# A nanobody against a Thauera invasion associated locus B family protein

Target sequence: MLKARAPRAIPLLLSLSLLLAPSMLRAQVAQGERFGDWVYECQALSGASKACALVQVHSFGEGDKRSVRFNISRPPQGGGVGMSVVVPLGIHLPNGIRGDVDGKNGFAMTPLTCVAQGCIATVPLDAGMIEALKAGRVLNLEFYGNAGRQQVKVAGSLKGITSGLRASGLD

Starting nanobody, numbered sequentially along the chain: EVQLVESGGGLVQAGGSLRLSCAASGSTPSILARGWYRQAPGKQRVVVASIDSDGTTYYSNSVKGRFTISRDNAKNTVYLQMNSLKPEDTAVYYCWLFAPFGFPYWGQGTQVTVSS

Folding the sequences together gives this model.
């Protein structure tokens, strides 16, 4: 005659699995989600992949017909966080494209190429520049048109930049 | 991830020709532009040629009339036809592509050497 003891099932670990749920509920940033004056935007790649950036489009000029696009993302090939801009065609590249935060923390952008959509320039964003963006109010961009005779200044907004960078994994 | 594979470099005598190719593979973006940079020994990397999504081309002054950029979208490939080569064209040639929002993707480069 075999006497088996009944198994004691105490589900002590059920409350522990509930404590892990907050980490697993972290949502991805949605396409089109706004962070103040910045938007998380994605464009399709081939094969169902996406390229995404934290984006601001700033309109200027007569009738707001011209614009600058600011993109903040991680370059696919090293280098941490970077900014690219798309500025209108017809700028004078030898005078350069420069930016700053609130009139401080100036940087020169590196021109890459001009395409039908505009001229493209980039700059790496080191940790110091990321902190300057988070602490600042205005992201200024300066370039020249009319064969270098017309200075153009664009005052981009940094409203929402801290939450946008954090949610996008760019800080 | 995008991968860029360059080919067609090598040694050629002055006055000769080479054709560079750059095939893009993997999850390629909607391409705004693609093209070629070069870096000569001890020099900075400079633009050679580019072609945008509309087929508009750009050439640096040093190569206009000698080099032709073209593409085959079905093969996801960009080409650089280099004619009338000069010793000053000696460099590592890098292909690149530029996607919306992002920084450019770069190839590893192919050596072009033009002997006199």
């Amino acid at each position: 005659m075999l006497k088996a003891r009944a198994p004691r099932a105490i589900p002590l670990l059920l409350s522990l699995s509930l404590l892990l749920a907050p980490s697993m509920l972290r949502a991805q940033v949605a396409q089109g989600e706004r962070f103040g004056d910045w938007v998380y935007e994605c464009q399709a790649l081939s094969g169902a992949s996406k390229a995404c950036a934290l984006v601001q489009v700033h309109s200027f000029g007569e009738g707001d017909k011209r614009s600058v696009r600011f993109n903040i993302s991680r370059p696919p090939q090293g280098g941490g966080v970077g900014m690219s801009v798309v500025v209108p065609l017809g700028i004078h590249l030898p005078n350069g494209i420069r930016g700053d935060v609130d009139g401080k923390n100036g940087f020169a952008m590196t021109p890459l190429t001009c395409v039908a959509q505009g001229c493209i320039a980039t700059v790496p964003l080191d940790a110091g520049m990321i902190e300057a963006l988070k602490a600042g109010r205005v992201l200024n961009l300066e370039f020249y048109g009319n064969a270098g005779r017309q200075q153009v200044k664009v005052a981009g907004s940094l409203k929402g930049i801290t939450s946008g960078l954090r949610a996008s994994g760019l800080d | 991830e995008v991968q860029l594979v360059e080919s067609g470099g090598g040694l050629v005598q002055a006055g000769g020709s080479l054709r560079l190719s750059c095939a893009a593979s993997g999850s390629t973006p909607s391409i705004l532009a693609r093209g070629w940079y070069r870096q000569a020994p001890g020099k900075q990397r400079v633009v050679v040629a580019s072609i945008d999504s509309d087929g508009t081309t750009y050439y640096s002054n040093s190569v206009k009339g000698r080099f032709t950029i073209s593409r085959d979208n079905a093969k996801n490939t960009v080409y650089l036809q280099m004619n009338s080569l000069k010793p000053e064209d000696t460099a590592v040639y890098y292909c690149w592509l530029f996607a919306p929002f992002g920084f450019p993707y770069w190839g590893q480069g192919t050596q072009v050497t033009v002997s006199s």

All structures and binding changes described here were computed by a model, and none was measured.

## Round 1: P100I and F103Y

With P100I and F103Y, the nanobody was predicted to hold the target more weakly, and the starting design remained the parent. In the binder's CDR3 loop, P100 had rested against target Q43, and F103 against target P75, G82, M83 and T122. A hydroxyl may suit that largely nonpolar patch poorly, but the variant had no reliable structure in which to check.

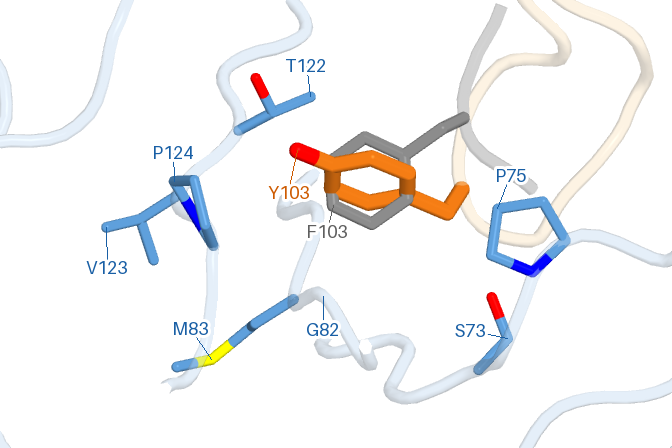
F103Y near target P75, M83 and T122, with the old side chain gray, the new one orange and target residues blue. In every panel, a dashed line is a polar contact in that particular model; a bond that most other predictions lack is treated as absent in the text.

## Round 2: F98Y and F101V

The F98Y and F101V variant brought neither gain nor loss in predicted binding and was set aside. Binder Y98 kept target I120 but lost L112. Binder V101 gave up much of the phenylalanine's broad contact, lying against target Q43 and C52 and forming a backbone hydrogen bond with Q43. New hydrogen bonding may have offset lost packing.

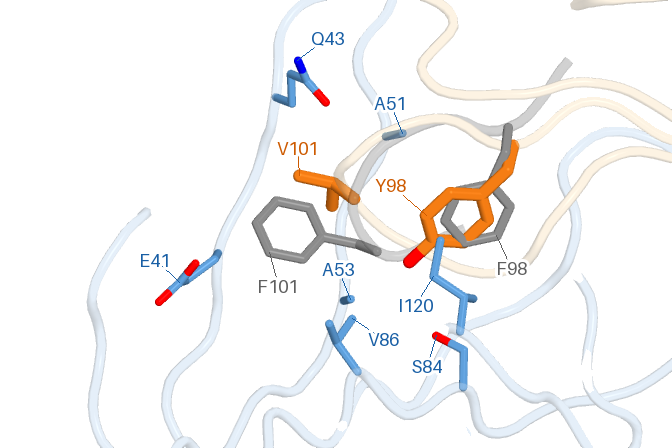
F101V and F98Y with target E41, Q43, A53 and I120.

## Round 3: S27D and Y105R

As for S27D and Y105R, the modelled variant bound much like the parent, which was retained. Binder D27 stayed against target L45 and added a hydrogen bond to S49, while binder R105 met target P76 as the tyrosine had. Contacts lost by binder F98 and F101 may have cancelled any benefit.

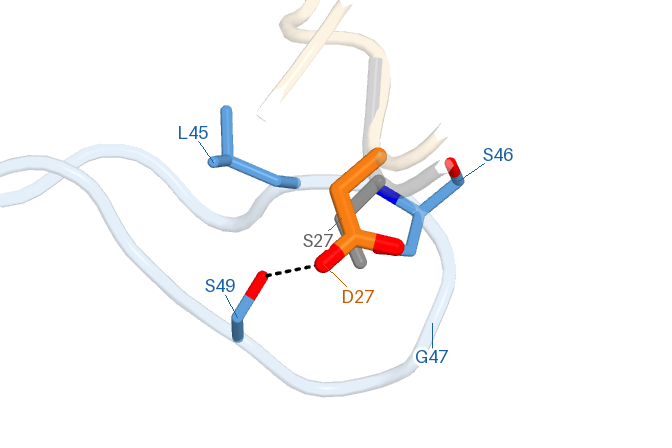
S27D beside target L45, S46 and S49.

## Round 4: F101Y and Y105K

F101Y and Y105K weakened predicted binding and were discarded. Binder F101 had covered a stretch of target strands that included E41, Q43, A53 and V55, and binder Y105 had leaned on target P76. Burying a hydroxyl or removing a ring from the proline could each be costly, but the variant's placement was too uncertain to decide.

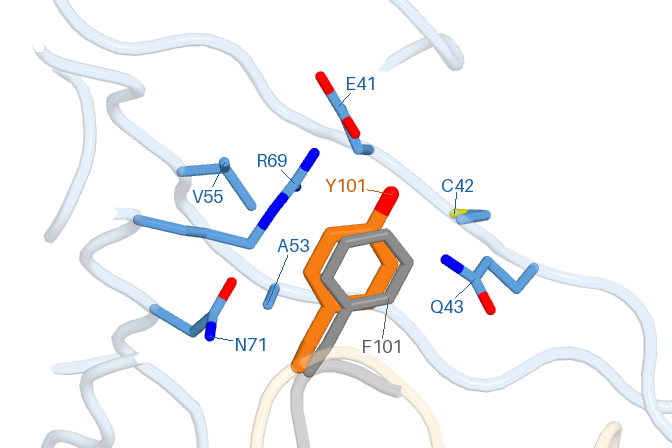
F101Y laid onto the parent's pose, among target E41, Q43, V55 and N71.

## Round 5: P100R and F103V

Relative to the parent, P100R and F103V made the predicted interaction stronger, and both were carried forward. Binder V103 kept target P75, G82 and M83, lost T122 and gained a backbone hydrogen bond to S73. Binder R100 only grazed target Q43, while binder G102 gained a backbone bond to target S84.

Removing a rigid proline and a bulky ring may have let the loop's backbone settle against the strands, although binder T28 and W106 lost backbone bonds. Neither mutation could be credited alone.

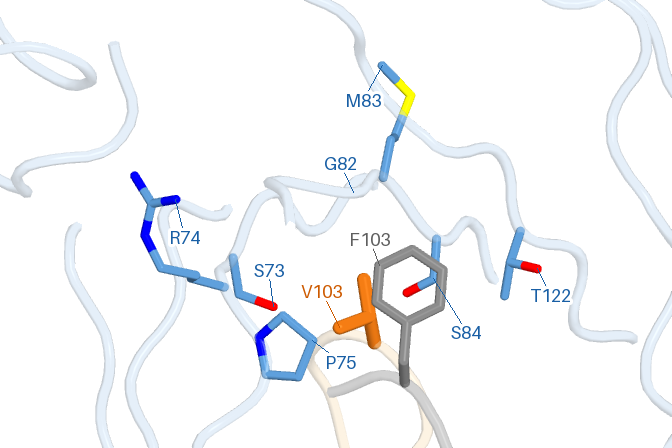
F103V with target S73, P75, G82 and M83.

## Round 6: G26P and D52F

Had G26P and D52F been adopted, the predicted hold on the target would have been far weaker. Binder G26 had brushed target S46, and binder D52 had lain against target V115. No dependable complex emerged. Proline may have strained CDR1, or phenylalanine may have crowded the CDR2 contact.

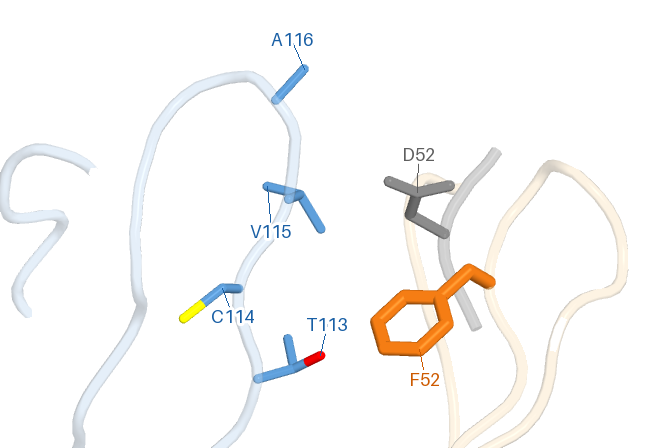
D52F near target T113, V115 and A116.

## Round 7: F101W and Y105V

The F101W and Y105V variant was dropped, with poorer predicted binding and no trustworthy pose. Binder F101 had fitted against target E41 to Q43 and A51 to A53, where tryptophan may have been too large. Shortening binder Y105 could also have cost its contact with target P76.

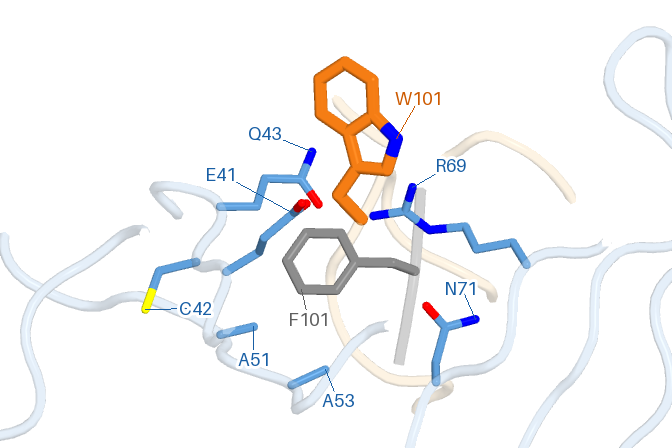
F101W laid onto the parent's pose, near target E41, Q43, A51 and A53.

## Round 8: A33L and G102D

In the case of A33L and G102D, modelled binding was far looser, and the parent stood. Binder A33 had sat at the fringe of target T113 and V115, and the backbone of binder G102 had bonded to target S84. So close an approach may leave little room for a charged side chain, though the variant could not be placed reliably.

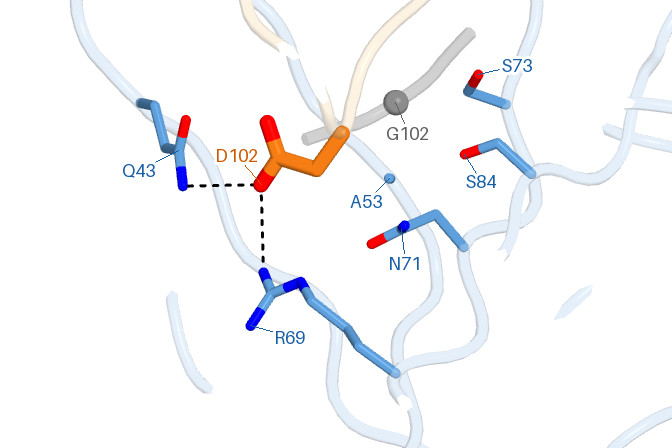
G102D among target N71, S73 and S84.

## Round 9: P29N and F101M

P29N and F101M reduced predicted affinity and were not kept. Binder P29 had offered a nonpolar surface to target L45, which polar asparagine would probably match less well. Flexible methionine may also have been a poor substitute for binder F101 on the strands around target Q43. Without a credible pose, the cause stayed open.

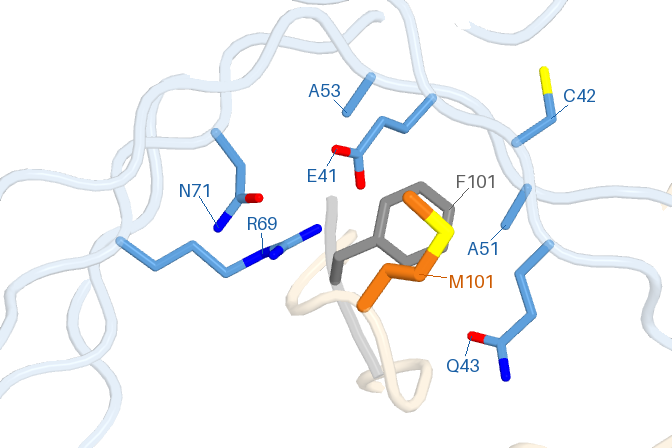
F101M with target E41, C42, Q43 and A53.

## Round 10: D52M and V103I

Compared with the parent, D52M and V103I made the computed interaction far weaker, and both were rejected. Binder D52 had contacted target V115, while binder V103 had sat by target P75 and bonded to S73. The new contacts were unresolved. Since position 103 had earlier accommodated phenylalanine, isoleucine's size alone seemed an unlikely explanation, and this second large loss involving D52 cast suspicion on its replacement.

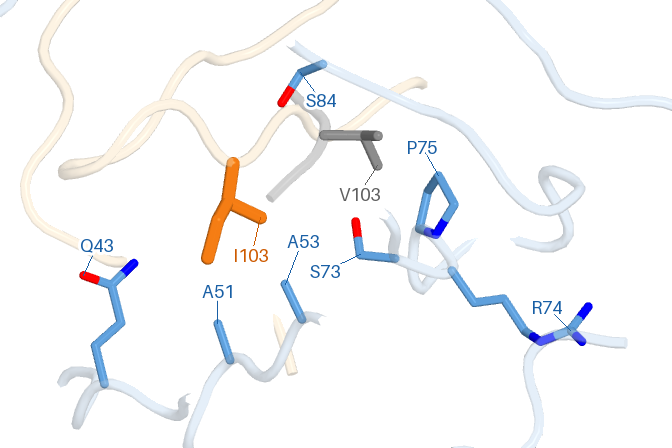
V103I near target S73, P75 and S84.

## Round 11: T28I and F101V

With T28I and F101V, the target was expected to be held more tightly, and the variant became the parent. Binder V101 kept a compact contact with target Q43, C52 and A53. Binder I28 only skimmed target L45, but its neighbour S27 now rested against that leucine.

A small branched side chain apparently sufficed at 101. F101V had brought no predicted gain in round 2, however, so the benefit may have depended on T28I or on the remodelled CDR3.

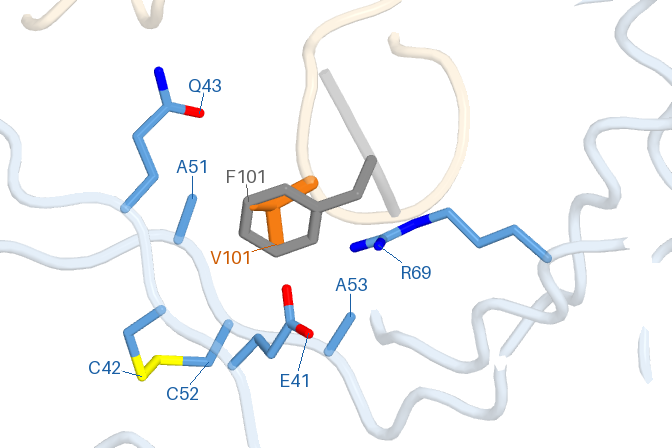
F101V with target Q43, C52 and A53.

## Round 12: S27H and P29Y

The S27H and P29Y variant came out about level in predicted binding and was not taken up. Binder H27 exchanged contact with target L45 for a backbone bond to S46. Binder Y29 lay against both target residues and paired its backbone with that of L45. Elsewhere, binder V101 lost target A53 and binder Y105 lost target Q77, perhaps balancing the gains.

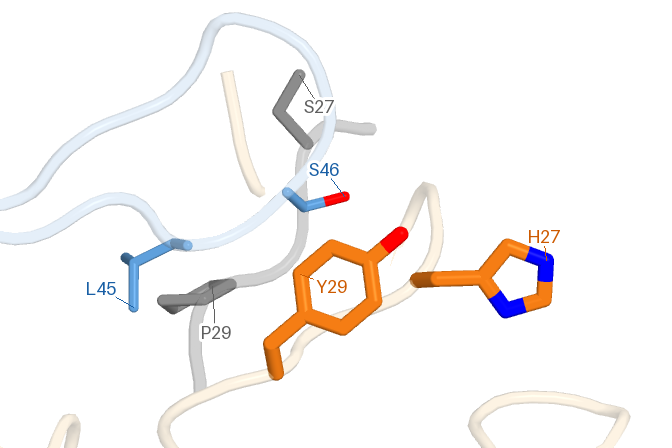
S27H and P29Y beside target L45 and S46, with the parent laid onto the new pose.

## Round 13: R100Q and P104S

As for R100Q and P104S, computed binding resembled that of the parent, which stayed. Binder Q100 remained peripheral, like the arginine, suggesting that the positive charge mattered little. Binder S104 made only glancing contacts where proline had pressed against target L112 and T122. A new hydrogen bond from binder S30 to target Q43 may have helped compensate.

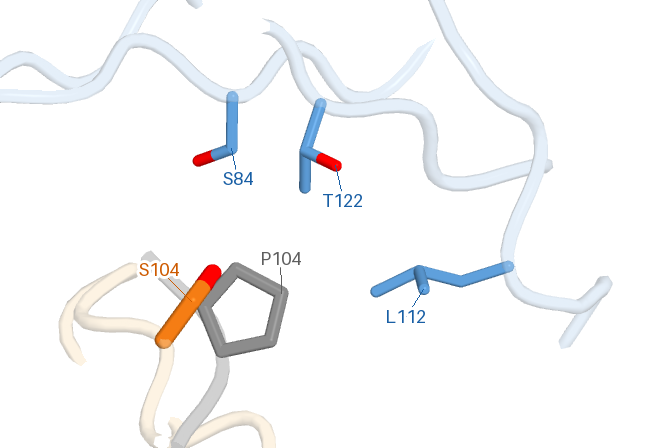
P104S near target S84, L112 and T122.

## Round 14: A33W and Y58D

A33W and Y58D sharply weakened predicted binding and were abandoned. Binder A33 and Y58 had both been in marginal contact with target T113. Such light contacts did not explain the loss, and no convincing complex was obtained. As with leucine in round 8, extra bulk at 33 may have been hard to accommodate.

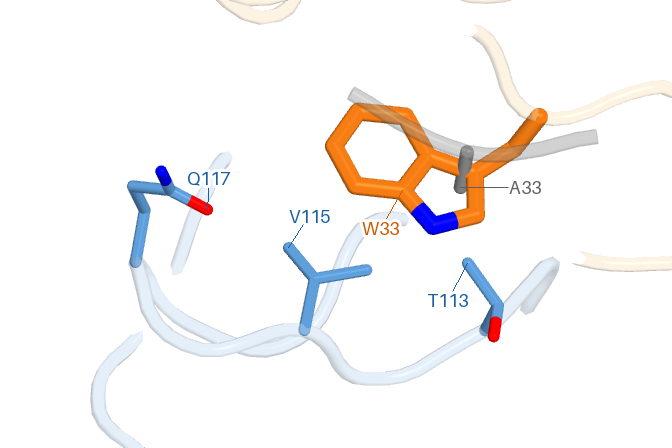
A33W with target T113, V115 and Q117.

## Round 15: R100F and G102R

Against the parent, R100F and G102R made the modelled interaction far weaker, and neither was retained. The variant's position on the target was uncertain. Binder R100 had scarcely reached target Q43 and R69, whereas binder G102 had bonded to target S84. Large losses had now accompanied both charges at 102, suggesting a need for glycine's size or flexibility, though neither substitution was tested alone.

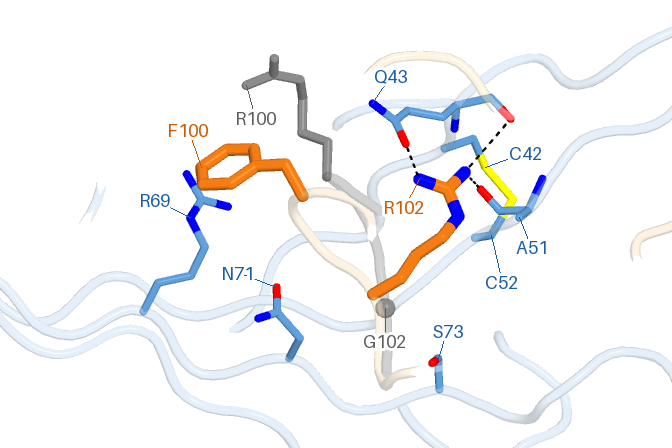
G102R and R100F among target Q43, R69, N71 and S73.

## Round 16: Y58L and F98Y

With Y58L and F98Y, the predicted hold on the target tightened, and the pair entered the parent. Binder L58 settled against target C114, where tyrosine had only brushed T113. Binder Y98 preserved the ring's contacts with target L112 and I120. The new nonpolar contact at 58 was a plausible source of the gain, but the mutations were not separated.

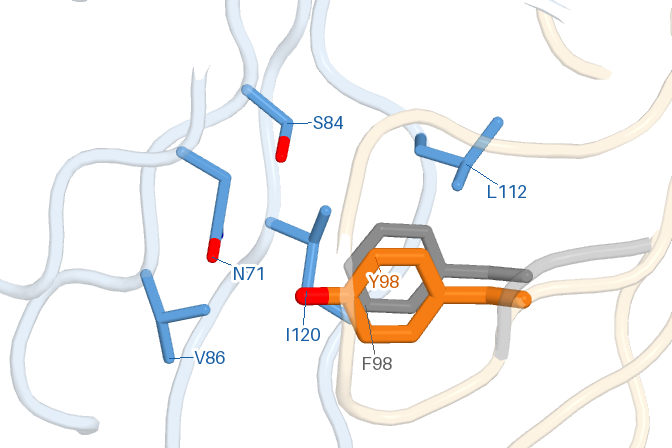
F98Y with target N71, S84, L112 and I120.

## Round 17: S50F and L58F

The S50F and L58F variant was dropped, its predicted binding being far worse. Phenylalanine lacked the hydroxyl with which binder S50 could bond to target T113, and a second ring replaced binder L58 at target C114. No reliable pose was found. Position 58 had previously held tyrosine, so lost bonding or crowding at 50 seemed the likelier cause.

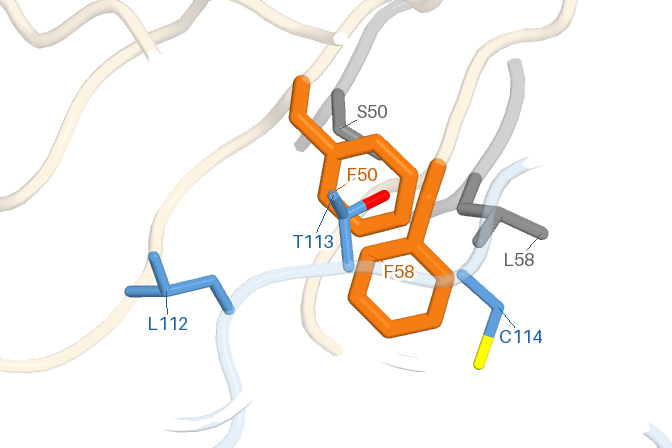
S50F and L58F beside target L112, T113 and C114.

## Round 18: A99L

A99L bound the target far more tightly in the model and was kept. Binder A99 had hardly reached target Q43, whereas leucine lay firmly against it. Binder Y98 gained a hydrogen bond to target N71, and binder P29 and L4 gained backbone bonds to target Q43 and Q77, respectively, although binder V101 and V103 lost some contacts.

This gain belonged to a single mutation. The longer side chain probably filled space beside the glutamine and shifted the surrounding loops.

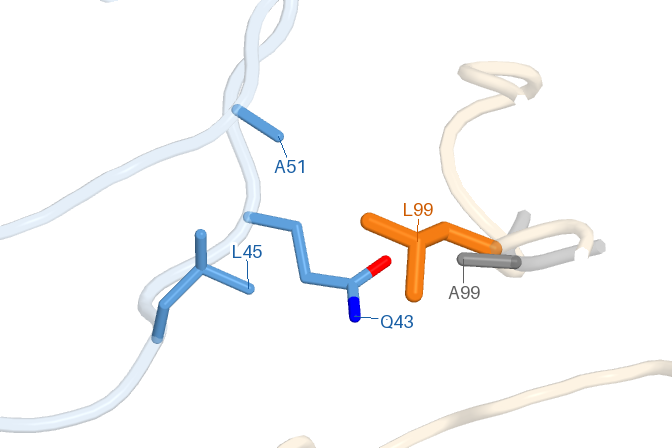
A99L with target Q43, L45 and A51.

## The final design

The best design carried T28I, Y58L, F98Y, A99L, P100R, F101V and F103V. It was predicted to bind far better than the starting nanobody, and its interface was modelled with confidence.

Final sequence: EVQLVESGGGLVQAGGSLRLSCAASGSIPSILARGWYRQAPGKQRVVVASIDSDGTTLYSNSVKGRFTISRDNAKNTVYLQMNSLKPEDTAVYYCWLYLRVGVPYWGQGTQVTVSS

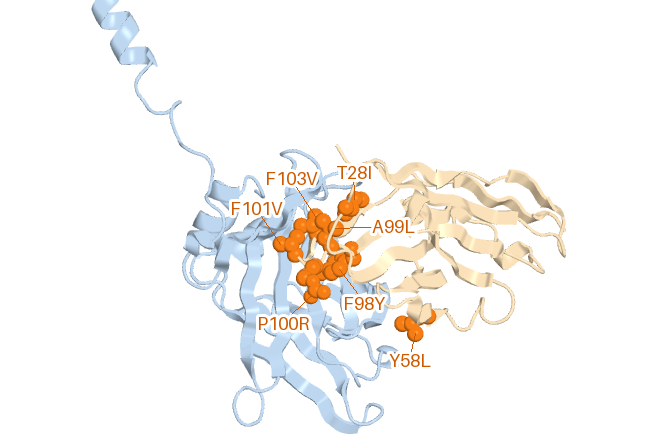
The whole final complex, with the target pale blue, the binder pale orange and side chains that differ from the start as orange spheres.

## What this target wants from a binder

The predictions favored a CDR3 that combined nonpolar packing with backbone hydrogen bonds to the target's strands. The clearest preference was for leucine over alanine at binder position 99, against target Q43. Tyrosine suited binder position 98, its ring meeting target L112 and I120 while it hydrogen-bonded to N71 and S84. Compact residues were favored at binder 101 to 103: V101 by target E41 to Q43, G102 bonded to target S84, and V103, which ended against target A51, C52 and P76. Binder R100 bonded to target Q43 through the backbone, and its charge appeared dispensable.

Around this loop, the favored binder had a small polar S50 for target T113, an aliphatic L58 for target C114, and nonpolar V47, W96 and W106 around target L112. Binder S27 and P29 added backbone bonds to target S46 and Q43, and binder P104 and Y105 lay against target P75 and P76.

The predictions disfavored variants that replaced binder G102 or D52, added bulk at 33 or 50, or put tyrosine, tryptophan or methionine at 101. Each of those changes came with a second mutation, so these cautions remain inferences. New contacts alone did not ensure a predicted gain, particularly when others were lost along the way.